Scientist: The target is a thioredoxin from the Terrabacteria group: MANILDITDETFASEVLQADTPVLVDFWAPWCGPCRLLGATLDEIATERAGRVKFVKINIDEYQENAMAQRVMMLPTVVLFKGGEAVGRLTGGVPPKLVNDLLDQHVDAAAEAPADAEMPVETASS

The starting design is an 84-residue minibinder: SYEDEMRGMELAGEFIELMMEYMDDPSEENREKLIEQFKKLHRAARKVEDEELRGQIKLLFRLAMALLGIKGAEEIKKFLRENP

How does it sit?

Colleague: Binder helices 1 and 3 cover a largely hydrophobic patch that includes the target's W31 and its loop from R71 to L75. Helix 1 lies against target R71, M73 and M74, while helix 3 runs from target P34 past W31 to M68. All structures and binding effects here come from computation, not measurement.

Scientist: The first mutant has Q56→Y and L67→N. Binder Q56 lies against target W31 and M74 and hydrogen-bonds to the M73 and L75 backbone, while binder L67 touches target M68. Briefly, what happens to binding?

Colleague: It is predicted to suffer badly, and no reliable pose emerges. A ring may crowd the loop, or asparagine may be a poor partner for methionine; the two effects can't be separated.

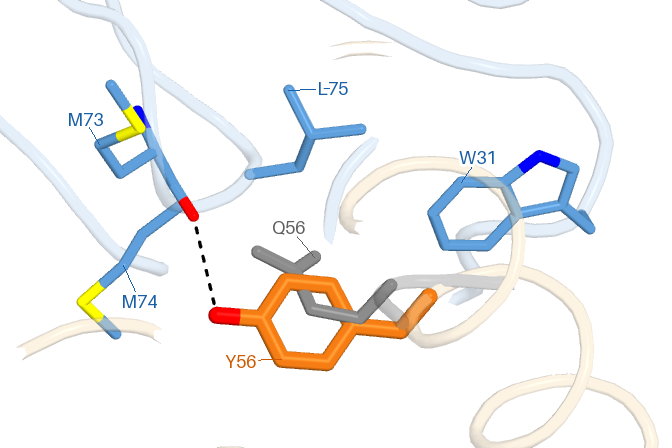
Binder Q56→Y beside target W31, M73, M74 and L75, with the old side chain gray, the new one orange and target residues blue. Throughout, dashed lines are the polar contacts of just the one model drawn; the text follows the consensus of the predictions, so the two can differ.

Scientist: Next come M23→Y and L63→S. Binder M23 touches target R71 and M73, and binder L63 touches target Q64, M68 and M73. How does this mutant fare against the baseline, our best design so far?

Colleague: Far worse in the prediction, with its placement uncertain. Serine probably leaves the target's methionines poorly covered, though the tyrosine could also be responsible.

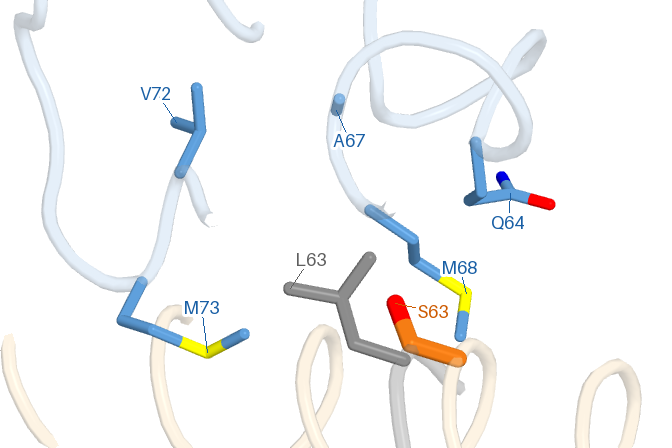
Binder L63→S with target Q64, M68 and M73.

Scientist: What's the likely effect of Q56→R alone, replacing that glutamine against the target loop?

Colleague: Likely no real change. Arginine keeps contact with target W31 but loses the backbone hydrogen bonds, while binder I16 leaves target M74 and binder L63 leaves M73. The contacts don't explain why those losses cost so little.

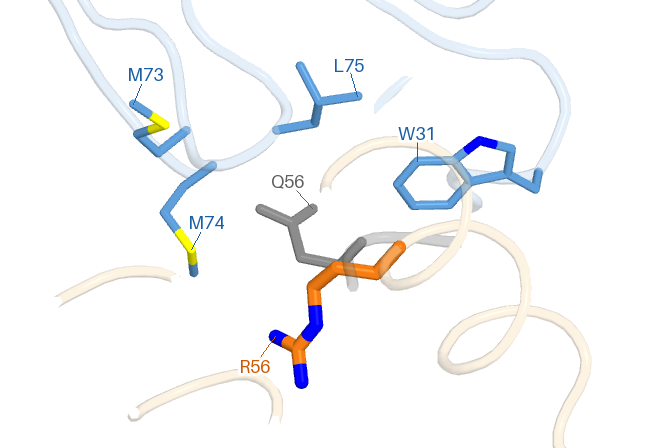
Binder Q56→R with target W31, M73, M74 and L75.

Scientist: Binder D24 forms a salt bridge with target R71. What does D24→Y do to binding?

Colleague: It impairs predicted binding, and the pose becomes doubtful. Tyrosine cannot offer arginine a negative charge, so I infer that the salt bridge helps secure helix 1.

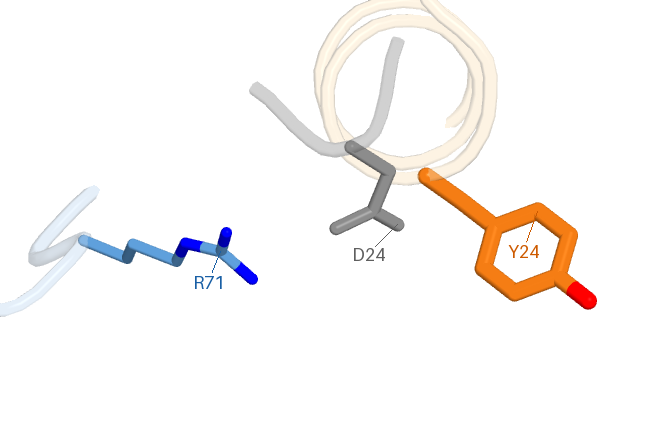
Binder D24→Y with target R71.

Scientist: How do Q56→F and L59→R fare together? Besides the glutamine, that replaces a leucine resting on target W31, I60 and L75.

Colleague: They are predicted to fare far worse, without a dependable pose. A rigid ring at 56 or a charge in the hydrophobic site around 59 could each be the cause.

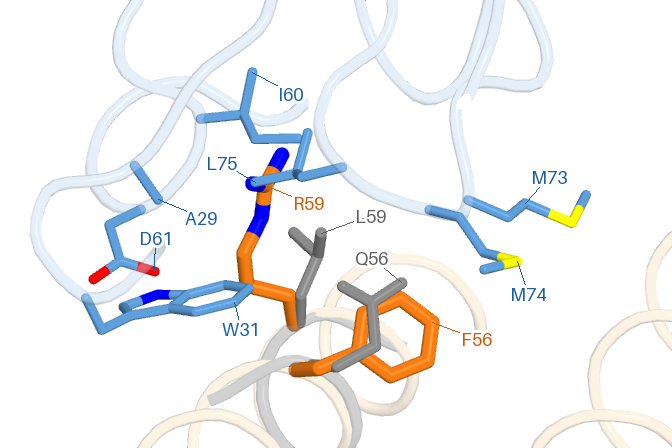
Binder Q56→F and L59→R, laid onto the earlier design's pose, with target W31, I60, M73 and L75.

Scientist: What's the likely effect of K58→R with L59→H? Binder K58 has no persistent target contact, and L59 is that same leucine.

Colleague: Likely a gain in binding, so this becomes the baseline. H59 still touches target W31 and I60 and adds a hydrogen bond to the V72 backbone, while R58 only grazes W31. A ring that both packs and hydrogen-bonds plausibly suits this spot, though neither substitution is isolated.

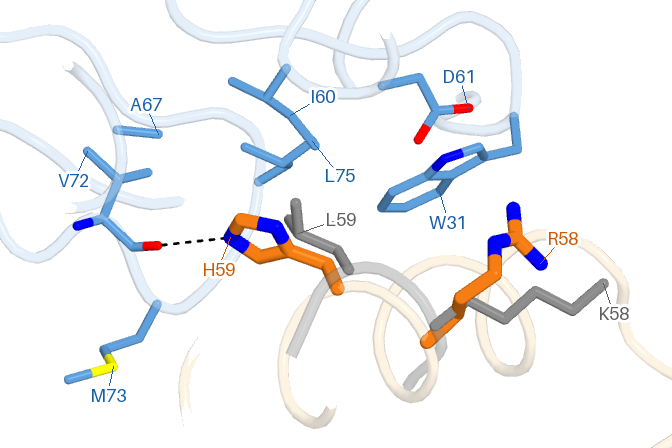
Binder L59→H and K58→R with target W31, I60 and V72.

Scientist: Now E51→D and L63→K. Binder E51 has no lasting contact, and L63 sits on target M68 and M73. Do they help or hurt?

Colleague: They sharply impair predicted binding and leave no convincing pose. I suspect the lysine, which would put a charge between hydrophobic side chains, but D51 may contribute.

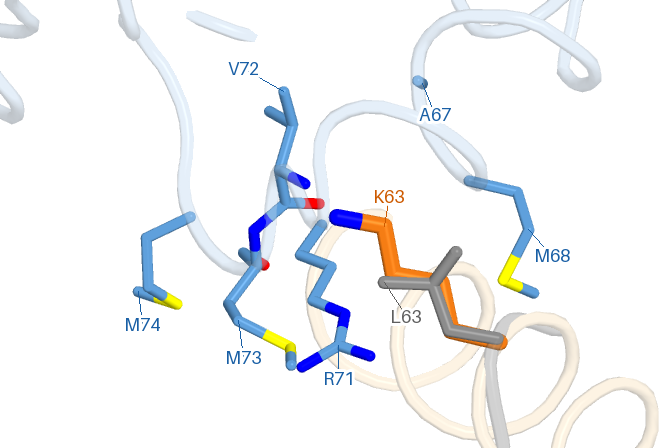
Binder L63→K, laid onto the earlier design's pose, with target M68 and M73.

Scientist: In this baseline, binder Q56 touches target W31, M74 and L75 and hydrogen-bonds to the L75 backbone. How does Q56→D compare?

Colleague: It fares far worse computationally, with no settled placement. Since arginine is tolerated, charge as such isn't the explanation. A short, negative side chain probably pays heavily for shedding water beside hydrophobic groups and backbone carbonyls.

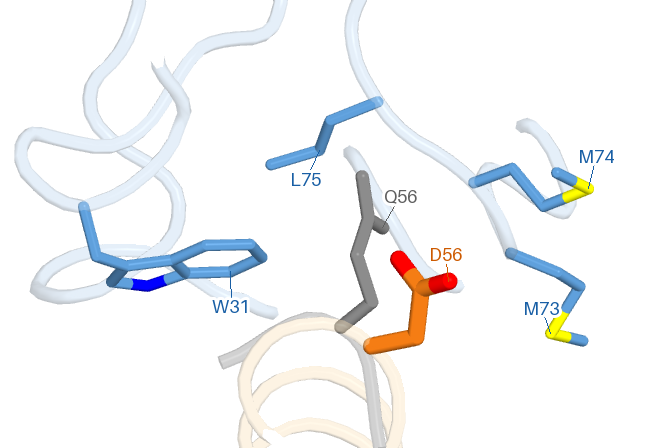
Binder Q56→D with target W31, M74 and L75.

Scientist: What would you expect from L63→R and L67→S? Binder L63 covers target M68 and M73, and L67 just brushes M68.

Colleague: Likely a large loss, and the pose is unreliable. Serine, lysine and arginine at 63 all accompany steep drops, suggesting a need for hydrophobic packing, although each comes with a second substitution.

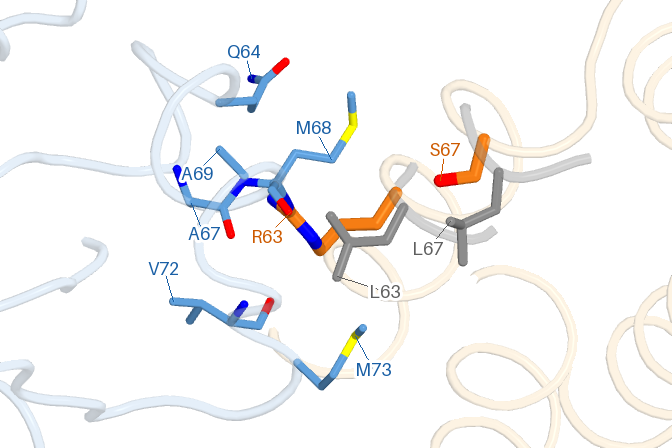
Binder L63→R and L67→S with target Q64, M68 and M73.

Scientist: Binder E52 rests against target P34. Briefly, E52→K and binding?

Colleague: It weakens binding in the model, though lysine still touches P34. The contacts don't account for that; perhaps a positive charge is unwelcome here.

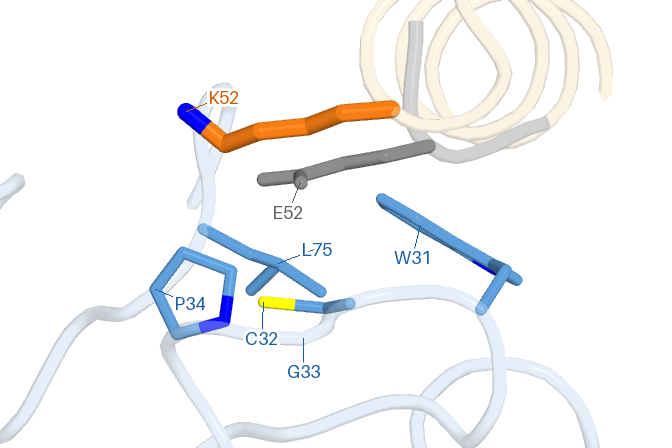
Binder E52→K with target W31, G33 and P34.

Scientist: And how does E52→T fare, replacing the same glutamate?

Colleague: It is predicted to fare better and becomes the baseline. Threonine hydrogen-bonds to the backbone of target W31 and G33, and binder Q56 regains its bond to the M73 backbone. A short, uncharged side chain with a hydroxyl seems to fit close against this turn.

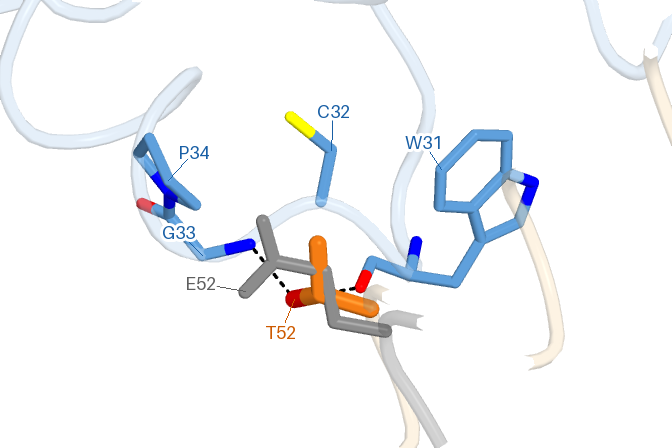
Binder E52→T with target W31, G33 and P34.

Scientist: What's the likely effect of R58→A with L60→K? Binder R58 skims target W31 and D61, and binder L60 presses on target M73.

Colleague: Likely a large loss, with no trustworthy pose. R58 makes so little contact that I suspect the exchange of leucine for a charged group against M73.

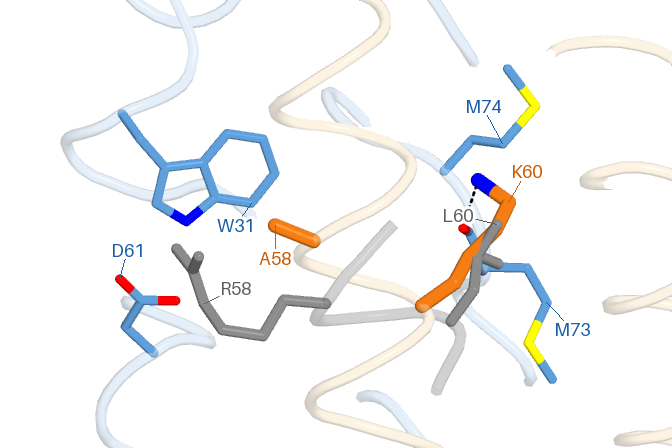
Binder L60→K and R58→A with target W31, D61 and M73.

Scientist: The same two residues now become R58→F and L60→E. What happens to binding?

Colleague: Predicted binding falls steeply, and the placement is again uncertain. Position 60 seems to dislike either charge, as would fit a hydrophobic contact, but position 58 changes in both mutants too.

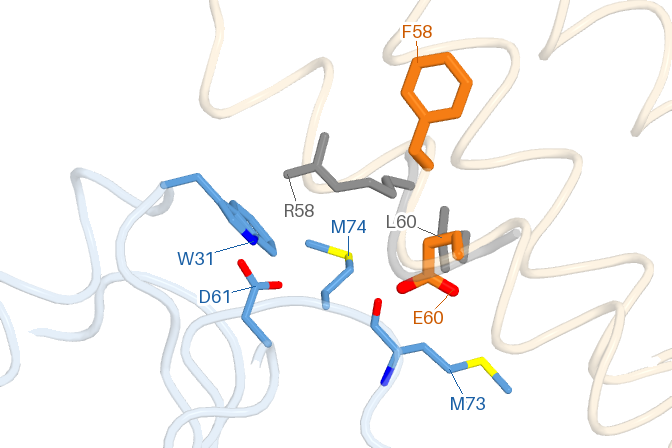
Binder L60→E and R58→F, laid onto the earlier design's pose, with target W31, D61 and M73.

Scientist: Take T52→V and H59→Y. Binder T52 hydrogen-bonds to the target's W31 and G33 backbone; H59 touches target W31 and I60 and bonds to the V72 backbone. How does the pair compare?

Colleague: About equally in the prediction, so the baseline stays. Valine loses the hydrogen bonds and only grazes W31 and G33. Tyrosine keeps the V72 bond and adds packing on V72 and M73. Binder M20 gains target R71, and binder L63 trades target M73 for Q64. Gains and losses may cancel.

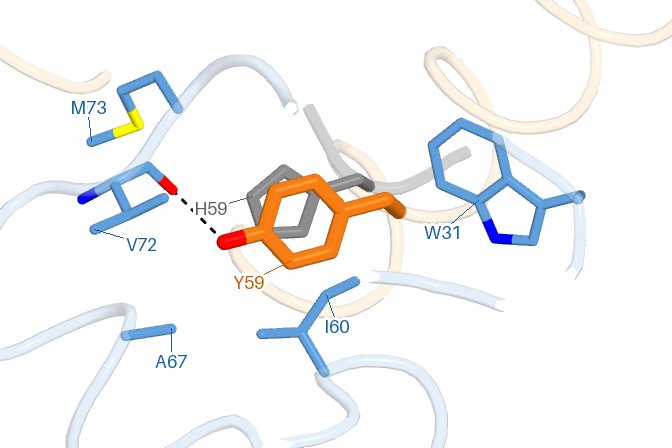
Binder H59→Y with target W31, I60, V72 and M73.

Scientist: What's the likely effect of T52→M with R58→M, replacing that threonine and the arginine that skims target W31 and D61?

Colleague: Likely no real change. M52 lies against target W31, C32 and P34, and M58 makes no sustained contact. Packing may stand in for threonine's hydrogen bonds, and R58 looks dispensable.

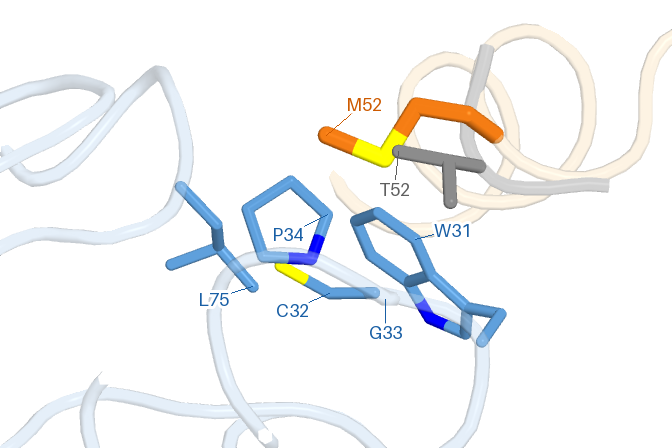
Binder T52→M with target W31, C32 and P34.

Scientist: Next are M20→N and L63→M. Binder M20 now only brushes target M73, and L63 sits on M68 and M73. Do they help or hurt?

Colleague: They improve predicted binding and are carried forward. N20 settles against target M73, while M63 keeps leucine's contacts and also reaches R71 and V72. Methionine's flexible, hydrophobic chain may follow the loop more closely, but the asparagine could share the credit.

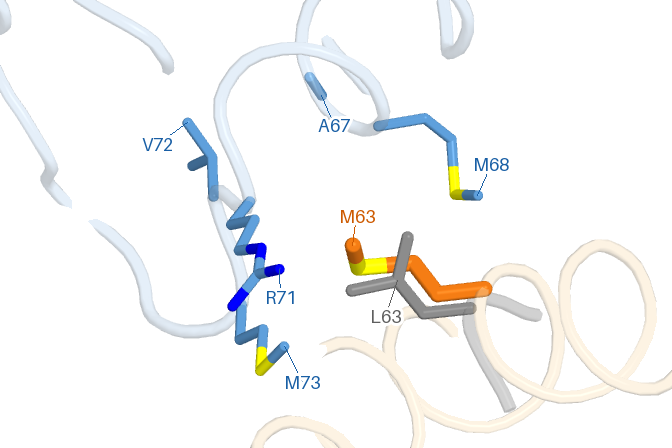
Binder L63→M with target M68, R71, V72 and M73.

Scientist: Binder Q56 currently touches target W31 and M74 and bonds to the L75 backbone. How does Q56→W fare?

Colleague: Far worse, by the prediction. Tryptophan still touches W31 and M74, with a backbone bond to M73 instead. However, binder I16 loses target M74, N20 loses M73, and T52 loses its G33 bond. A rigid ring probably pries the interface apart where flexible arginine can bend away, which also fits the tyrosine and phenylalanine mutants.

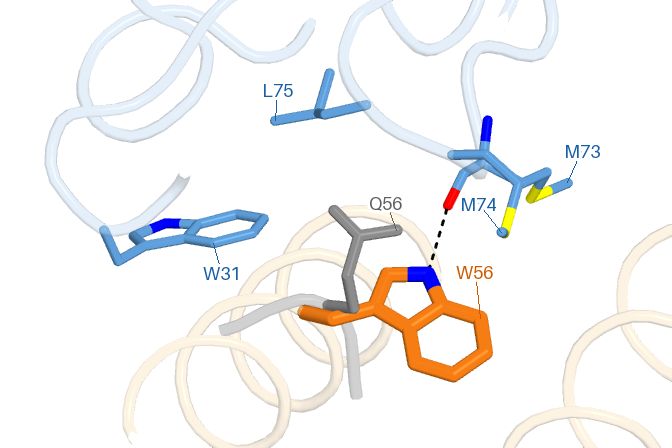
Binder Q56→W with target W31, M73, M74 and L75.

Scientist: What would you expect from T52→Y with H59→F? Binder T52 bonds to the target's W31 and G33 backbone; H59 touches W31, I60 and M73 and bonds to the V72 backbone.

Colleague: Likely a loss. F59 keeps the packing but cannot make the V72 bond. Y52 gives up threonine's bonds, touches target W31, C32 and L75, and bonds to the L75 backbone, while binder N20 leaves target M73. The missing V72 bond, which histidine and tyrosine both supply, may matter, as may the bulk at 52.

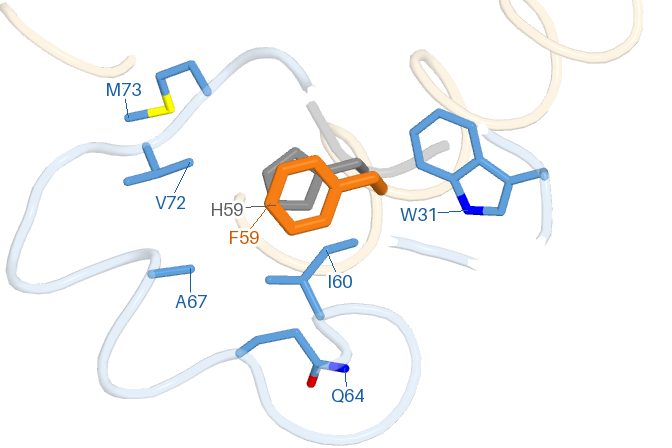
Binder H59→F with target W31, I60, V72 and M73.

Scientist: Now G13→L and Q56→N. Binder G13 has no regular target contact, and Q56 still touches target W31 and M74 and bonds to L75. What happens to binding?

Colleague: Predicted binding improves, and both are kept. N56 retains those contacts and also packs against L75. Binder M9 reaches target M74, N20 swaps its M73 contact for a hydrogen bond to R71, and T52 trades its W31 bond for packing on P34. The shorter amide may allow a closer fit, unlike similarly sized but charged aspartate. L13 makes no steady target contact, yet could stabilize helix 1, so the credit stays unassigned.

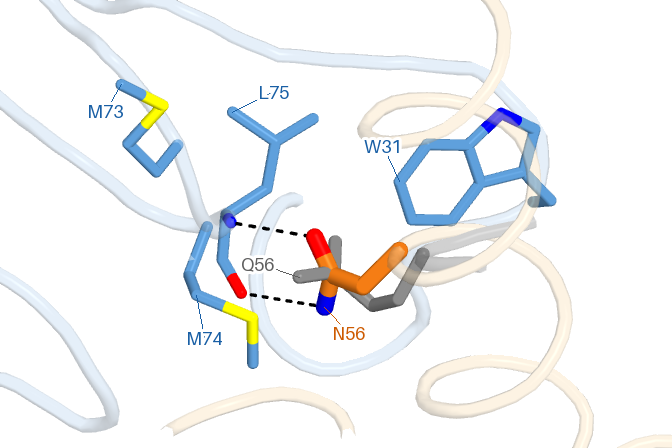
Binder Q56→N with target W31, M73, M74 and L75.

Scientist: Which design comes out best overall?

Colleague: That last mutant, which carries G13→L, M20→N, E52→T, Q56→N, K58→R, L59→H and L63→M. It is predicted to bind far better than the start, with a confidently modelled interface. Its sequence is: SYEDEMRGMELALEFIELMNEYMDDPSEENREKLIEQFKKLHRAARKVEDETLRGNIRHLFRMAMALLGIKGAEEIKKFLRENP

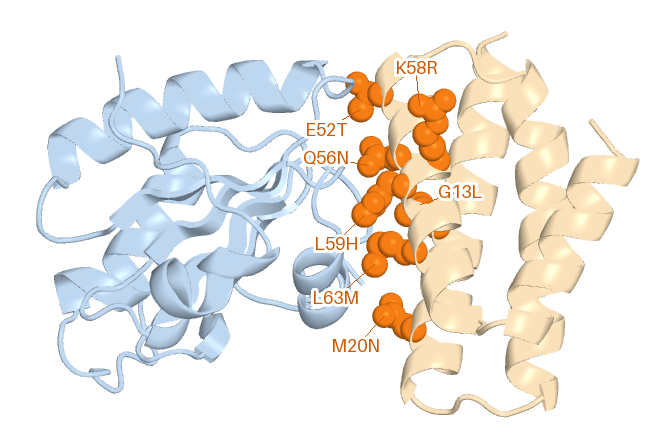
The whole final complex, with the target pale blue, the binder pale orange and side chains that differ from the start as orange spheres.

Scientist: So what does this target want from a binder?

Colleague: The predictions favor hydrophobic cover for its methionines. Binder I16, M19, M23, L60 and M63 surround target M73, M9 and I16 meet M74, and M63 and L67 cover M68.

They also favor uncharged polar groups that reach the target's backbone: threonine at binder 52 for G33, an amide at 56 for L75, and a hydrogen-bonding ring such as histidine at 59 for V72. At the edges, binder D24 and R62 form salt bridges with target R71 and D61, and N20 hydrogen-bonds to R71.

The predictions argue against tryptophan or aspartate at 56, lysine at 52, and replacing D24 with tyrosine. On the less certain evidence of paired substitutions, also avoid other aromatic rings at 56, arginine or phenylalanine at 59, charges at 60 or 63, and serine at 63.